# Tuning a minibinder against a helix-turn-helix domain protein

The target is a helix-turn-helix domain protein from the Terrabacteria group.

Target sequence: MIQNLGEKVKLLRKRRNLKQEDLANLLNLSRAQISNLEKGKRNFSLNQLEKICEFFNVEMSYFIMAETTDSCMDLIEKAKLLFESKKLTNIQKEDLFASIMKIYLDAKDNN

Starting binder: QSIVEAFLEALAQLPPDNDILLELGIALFIALVNAGDEEEGIRIVIRATRRVVERKKEEIRQRDISDEEKERKIARTEEIGKNFIEKIKELVAQ

A model of the two together, with the target as the first chain:
Amino acid sequence: MIQNLGEKVKLLRKRRNLKQEDLANLLNLSRAQISNLEKGKRNFSLNQLEKICEFFNVEMSYFIMAETTDSCMDLIEKAKLLFESKKLTNIQKEDLFASIMKIYLDAKDNN
Amino acid sequence: QSIVEAFLEALAQLPPDNDILLELGIALFIALVNAGDEEEGIRIVIRATRRVVERKKEEIRQRDISDEEKERKIARTEEIGKNFIEKIKELVAQ
């Protein structure tokens, strides 16, 4: 049994700014059924996961990946909102991206 | 507390998985393009990457390690930056 499937689907939905109702329409389910699936109270069928993969343009392996991928997806959503905001100057965007690259290079260096 | 500080705090909580950090960098580039600043977004990413690569190389040169190890780490740092820039260019070409 693959844990966190519902949470991974919820993250994909929120990343696209979709409501549970929108995903319910995609899968021909009620909003309540989507809520139960996202909370892990029920399991997705293979057909449902295939439809989700097609809609979100992700491979089935996305749902098999480790827990750290879920944390990365949360950070990606926060970063998307931050970079799409008009609150940052181009210099600030450059400095933020440089900070990410520094962390990435430091991680590679320690390997 | 500024939005920049909140973002940096979230970055500090990332696990040290290199592939996740690369995915984050690509996602942030896509977010810059989606904000309607494609040309400026490309310049921002390339400048930031080159700046960090050069600073990392200089830091490696000052370490108390062998010249052979310095050379290897510097070459790897350059390759990583080059590969990331090439990936960004591939995304733009699509």

All structures and binding effects described here are computed predictions, and none has been measured.

## 1. Ile20Glu

With Ile20Glu, predicted binding is on par with the starting design. Ile20, in binder helix 2, rests against target Cys72, and glutamate keeps that contact, so the position does not seem to need a hydrophobic side chain. Nearby, binder Asn18 loses touch with target Tyr104 and Ala107 at no evident cost. The starting design remains the current lead.

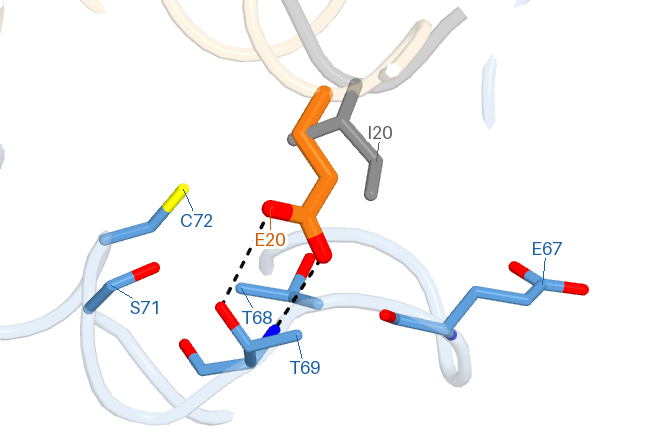
Ile20Glu, with the old side chain in gray, the new one in orange, and target Glu67, Thr68, Thr69, Ser71 and Cys72 in blue. These views use one predicted model apiece and draw its polar contacts as dashes; the description keeps to bonds found in a majority of the models.

## 2. Glu23Gln + Ile44Leu

Glu23Gln + Ile44Leu is predicted to leave the binder neither more nor less potent. In helix 2, Glu23 only grazes target Ile76, while the neutral glutamine lies against target Met65. In helix 3, leucine keeps Ile44's contacts with target Asn90 and Glu94 and adds Lys93. These extra contacts bring no clear benefit, and neither mutation is kept.

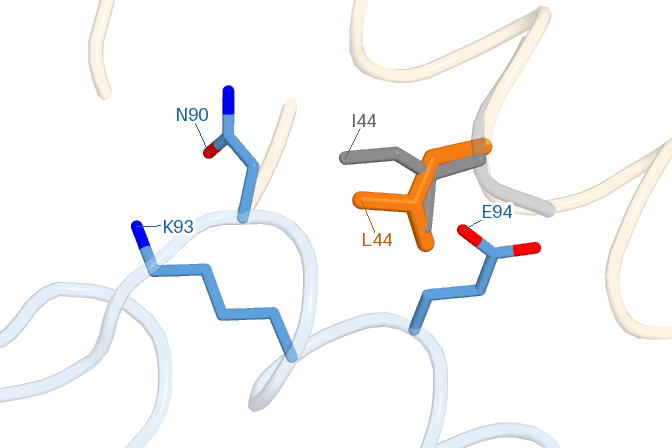
Ile44Leu beside target Asn90, Lys93 and Glu94.

## 3. Asp37Gly

Asp37Gly probably makes no difference to binding, going by the prediction. This loop aspartate just brushes target Asn90, and glycine makes no lasting contact at all. Binder Asn18 also lets go of target Ala107. The aspartate seems to contribute little to the interface, and the current lead stays.

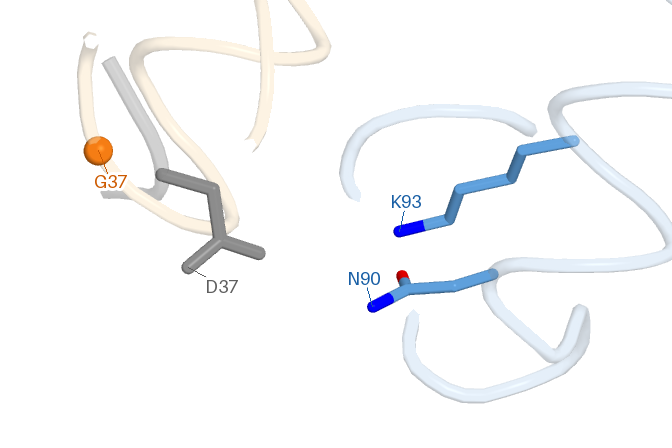
Asp37Gly near target Asn90 and Lys93.

## 4. Arg63His

Arg63His gives a binder expected to be looser than the current lead. Arg63 reaches from a binder loop to form a salt bridge with target Asp109. The mutant cannot be placed reliably on the target, so its contacts are unknown. Histidine is shorter and mostly uncharged at neutral pH, which makes loss of the bridge a plausible cause. Arginine stays.

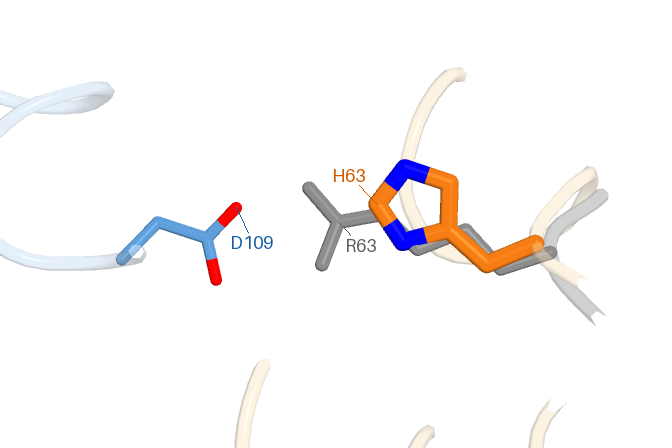
Arg63His shown with target Asp109.

## 5. Arg63Ser

Arg63Ser lowers the binder's predicted potency. Again, no trustworthy bound arrangement emerges. Serine can form hydrogen bonds, but it has neither the charge nor the reach that arginine brings to target Asp109. Together with the histidine result, this suggests that a long, positive side chain matters in this loop. The mutation is dropped.

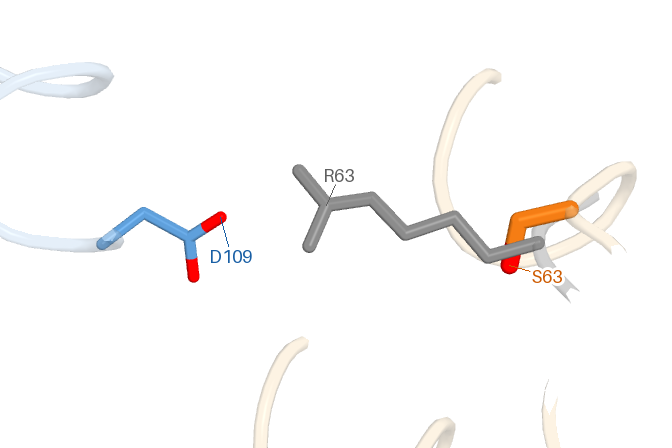
Arg63Ser shown with target Asp109.

## 6. Phe7Lys + Arg63Glu

Phe7Lys + Arg63Glu is predicted to impair binding. Phe7, in binder helix 1, sits among target Leu75, Ala79, Leu82, Leu96 and Ile100, a greasy setting where a lysine charge would be costly to bury. Glutamate at binder position 63 would face the like charge of target Asp109. The modelled complex is too uncertain to check either idea or to divide the blame. Both mutations are discarded.

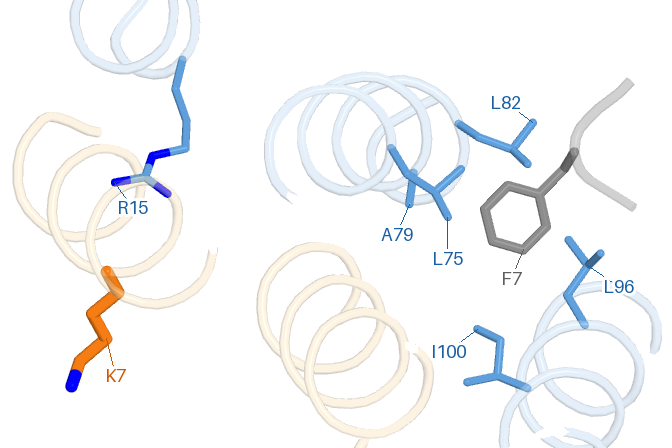
Phe7Lys with target Arg15, Leu75, Ala79, Leu82, Leu96 and Ile100.

## 7. Phe7Trp + Arg76Gly

Phe7Trp + Arg76Gly comes out level with the current lead in computed binding. Tryptophan holds on to target Ala79, Leu96 and Ile100 but gives up Leu75 and Leu82. In binder helix 4, glycine removes a hydrogen bond to the backbone of target Lys108, along with a close approach between positive charges. Binder Val52 also loses target Leu105. Lost contacts and relieved repulsion may offset each other. Neither mutation is adopted.

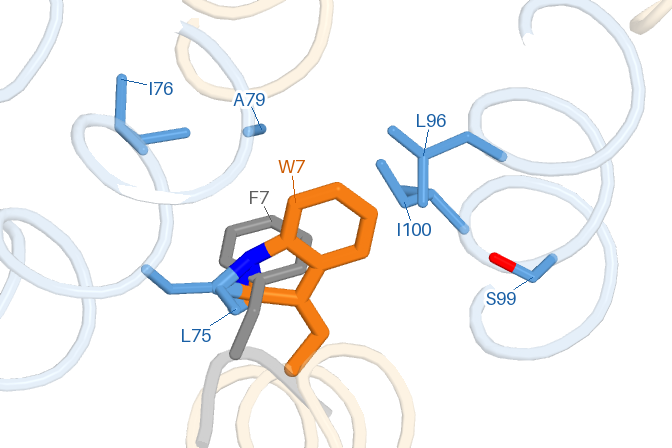
Phe7Trp among target Leu75, Ile76, Ala79, Leu96, Ser99 and Ile100.

## 8. Gly25Leu + Ile44Met

Gly25Leu + Ile44Met renders the binder more potent in the prediction. Gly25, in helix 2, hardly reaches target Phe97 and Ile100, whereas leucine nestles against both, plus Met101 and Tyr104. Methionine in helix 3 keeps target Asn90 and Glu94 and adds Lys93. Elsewhere, binder Leu8 gains target Ser99 and binder Thr49 gains target Met101, while binder Asn18 and Ala31 shed some contacts.

Filling a hydrophobic gap at position 25 is the tempting explanation, since Leu44 reaches the same residues as Met44 in mutant 2 without a benefit. Still, neither mutation is tested alone. Both go forward in the new lead.

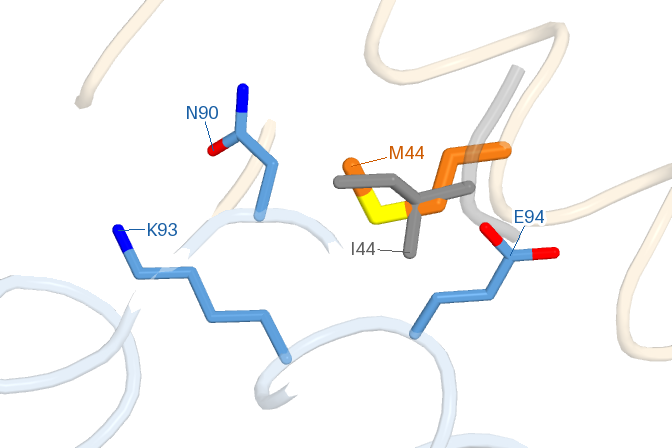
Ile44Met beside target Asn90, Lys93 and Glu94.

## 9. Ala12Val

Ala12Val is expected to make no real difference to binding. Alanine at this helix 1 position has no consistent target partner, and the larger valine reaches target Ile103. The pairing is chemically sensible but perhaps buries too little surface to matter. The current lead keeps alanine.

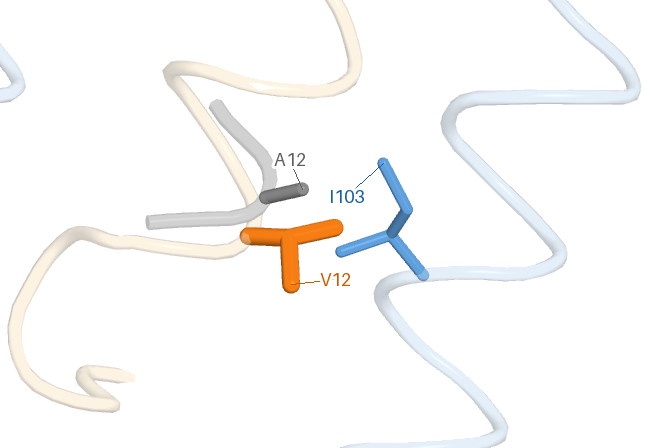
Ala12Val next to target Ile103.

## 10. Val52Asp + Arg63Lys

Val52Asp + Arg63Lys is modelled as binding far more loosely than the current lead. Val52, in helix 3, fits against target Ala98, Met101 and Lys102, and aspartate retains only Met101. Packing shifts elsewhere too, with binder Leu28 losing target Ala79 and binder Leu32 losing target Phe83.

Lysine preserves the salt bridge to target Asp109, so suspicion falls mainly on putting a carboxylate into a largely nonpolar site. The paired mutations cannot prove that, and neither is kept.

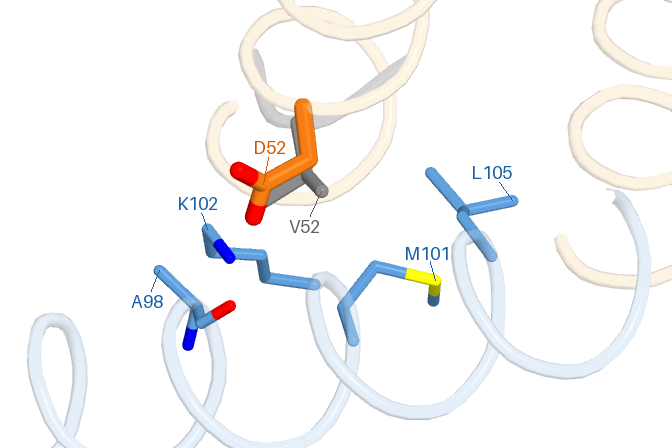
Val52Asp with target Ala98, Met101, Lys102 and Leu105.

## 11. Val53Glu + Arg76Tyr

Val53Glu + Arg76Tyr leaves predicted potency about where it is. Position 53 in helix 3 only skims target Leu105 with either side chain, which may be why an acid is tolerated right next to Val52. In helix 4, tyrosine lies against target Lys108, which arginine scarcely reaches in the current lead. There is no clear net gain, so the pair is set aside.

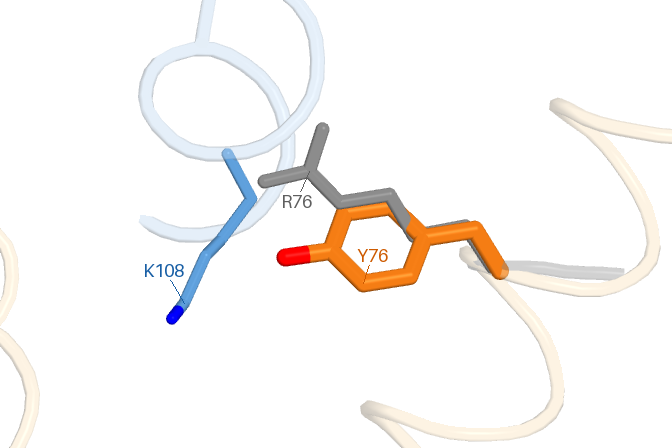
Arg76Tyr beside target Lys108.

## 12. Ala10Trp + Glu23Met

Ala10Trp + Glu23Met has little computed effect on binding. Tryptophan in helix 1 firms up a marginal contact with target Leu75, and methionine in helix 2 finds target Ile76, where glutamate has no stable partner. Binder Ala31 regains target Lys80, while binder Leu8 loses target Ser99. More hydrophobic bulk on this patch does not appear to pay, and the current lead stands.

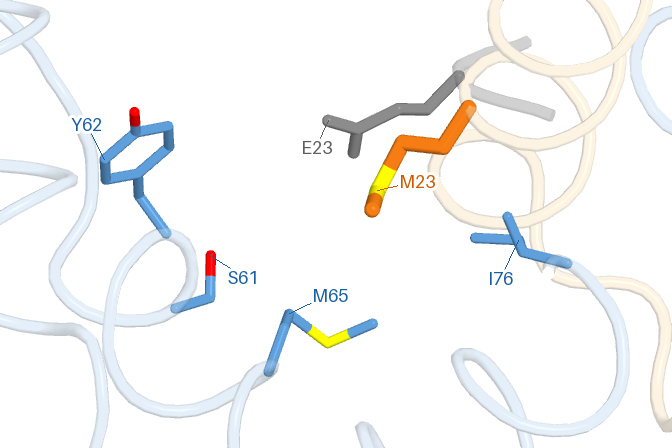
Glu23Met with target Ser61, Tyr62, Met65 and Ile76.

## 13. Val52Tyr + Phe84Met

With Val52Tyr + Phe84Met, predicted binding is much looser than the current lead's. Val52 normally meets target Ala98, Met101 and Lys102, while Phe84, in binder helix 4, covers target Phe97 and Met101. The mutant yields no dependable complex to inspect. Tyrosine may be too large for valine's site, methionine may be a poor substitute for aromatic packing, or both. Neither is carried forward.

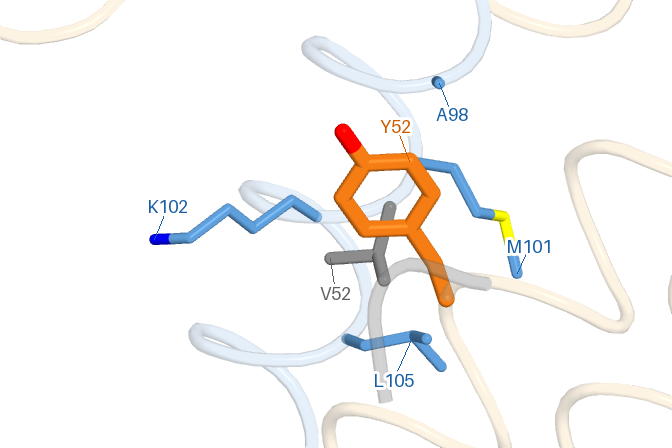
Val52Tyr with target Ala98, Met101, Lys102 and Leu105.

## 14. Ala48Leu

Ala48Leu makes the binder neither more nor less potent, as modelled. This helix 3 position trades target Ala98 for Glu94 and Phe97. Binder Phe7 and Leu24 both pick up target Phe83, but binder Phe7, Leu11 and Leu28 lose target Ile100, Ile103 and Ala79, respectively. The larger residue seems merely to redistribute the packing, and alanine stays.

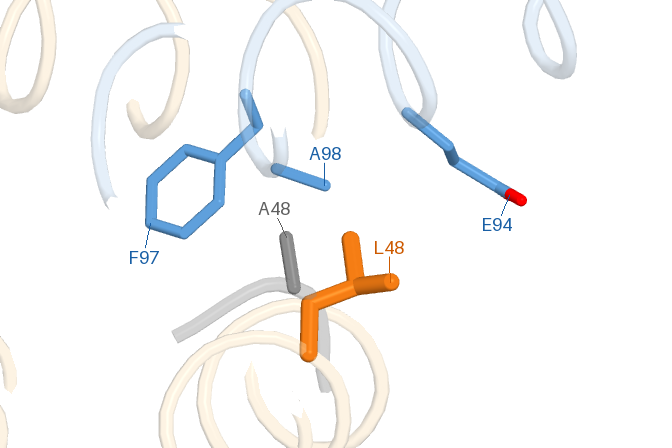
Ala48Leu beside target Glu94, Phe97 and Ala98.

## 15. Leu28Ala

Leu28Ala is predicted to improve binding. Leu28, in helix 2, touches target Ala79, Phe83 and Phe97, and alanine still meets both aromatic rings. Binder Ala6 now reaches target Ile64, and binder Arg47 settles against target Glu94. One reading is that leucine crowds this spot and a methyl group lets the helices seat more comfortably. The mutation joins Gly25Leu + Ile44Met in the current lead.

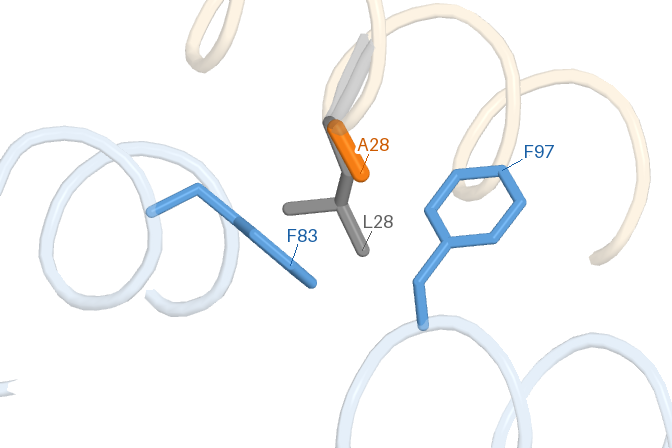
Leu28Ala facing target Phe83 and Phe97.

## 16. Leu25Phe + Val53Ala

Leu25Phe + Val53Ala is expected to bind far less tightly than the current lead. Phenylalanine keeps target Phe97, Ile100 and Met101 but loses Tyr104. Along binder helix 1, Ala6, Phe7 and Leu8 lose target Ile64, Lys78 and Ser99, respectively.

Position 53 stays at the fringe of target Leu105, so a rigid ring fitting poorly at position 25 is the likelier cause, though a contribution from alanine cannot be excluded. Both mutations are dropped.

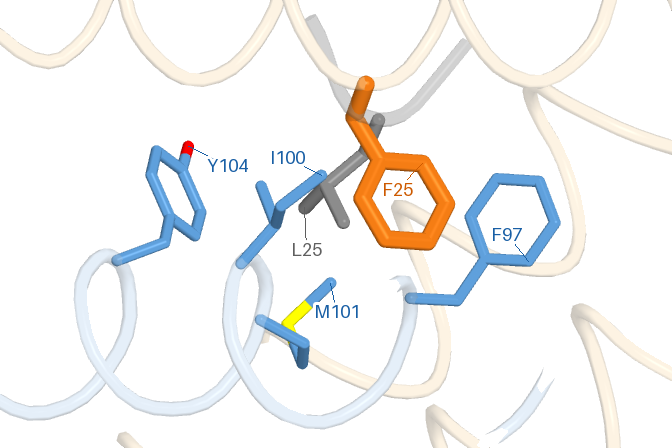
Leu25Phe among target Phe97, Ile100, Met101 and Tyr104.

## 17. Leu11Ile

Leu11Ile leaves the binder's computed potency essentially unchanged. Either isomer at this helix 1 position contacts target Ile100 and Ile103. Moving the branch point preserves size and hydrophobicity, which seems to be enough for this patch. The current lead retains leucine.

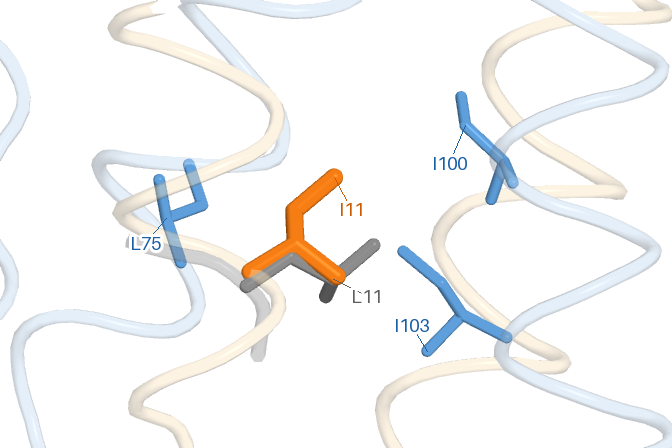
Leu11Ile with target Leu75, Ile100 and Ile103.

## 18. Ile3Pro + Ile20Glu

Ile3Pro + Ile20Glu improves predicted binding. Ile3 contacts target Leu46, Met60 and Leu82, whereas proline rests on target Ser61. Glu20 keeps the contact with target Cys72, and binder Leu24 loses target Leu75.

Proline is often comfortable in the first turn of a helix, as it would be here in helix 1. The neutral result for Ile20Glu alone also points toward proline, but it comes from a different background, and the contacts do not explain the gain. Both mutations are kept.

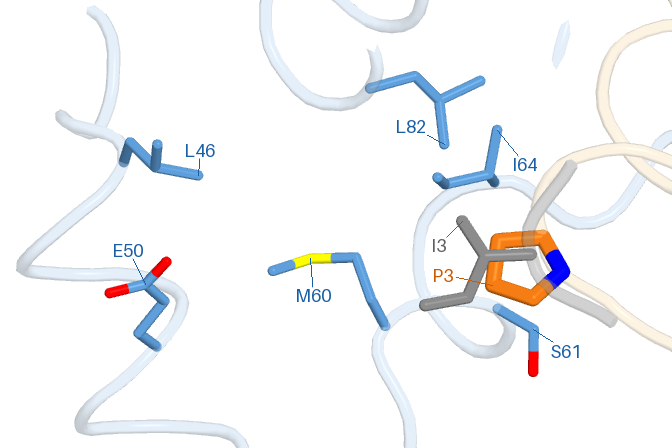
Ile3Pro with target Leu46, Glu50, Met60, Ser61, Ile64 and Leu82.

## What this target wants from a binder

The best design overall carries Ile3Pro + Ile20Glu + Gly25Leu + Leu28Ala + Ile44Met. It is predicted to bind far better than the starting design, and its interface is modelled with confidence.

Final binder: QSPVEAFLEALAQLPPDNDELLELLIAAFIALVNAGDEEEGIRMVIRATRRVVERKKEEIRQRDISDEEKERKIARTEEIGKNFIEKIKELVAQ

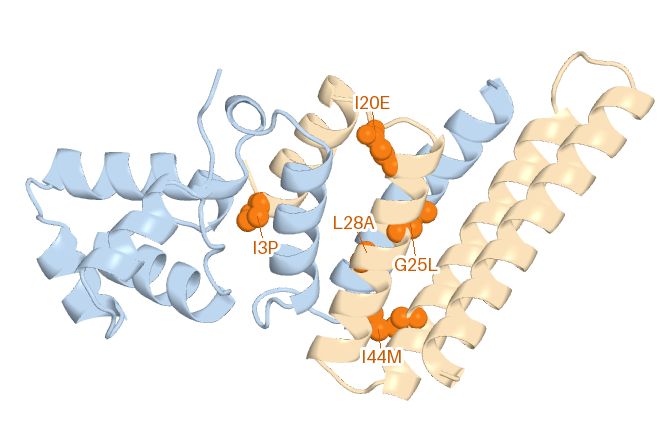
The final complex, with the target in pale blue, the binder in pale orange, and side chains that differ from the start as orange spheres.

The predictions favor a hydrophobic face with carefully sized side chains. Binder Leu25 spans target Phe97, Ile100, Met101 and Tyr104, while the small Ala28 suits target Phe83 and Phe97. The compact Val52 fits against target Ala98, Met101, Lys102 and Leu105. Around them, the best design retains aromatic residues at binder positions 7 and 84 and an aliphatic one at 11, with methionine at 44 and proline at 3.

They also favor positive charge facing the target's acids. Binder Arg47 pairs with target Glu94 and binder Arg51 with target Asp95, while binder Lys56, Arg63 and Lys73 converge on target Asp109. The evidence is most direct for Arg63, where histidine and serine each weaken predicted binding on their own.

Besides losing that charge, the predictions argue against lysine at binder position 7, aspartate or tyrosine at 52, phenylalanine at 25 and methionine at 84, although each of those warnings comes from a double mutant. Extra bulk at positions 10, 12 and 48 makes new contacts without a predicted gain, so fit at the center of the interface appears to matter more than simply touching more of the target.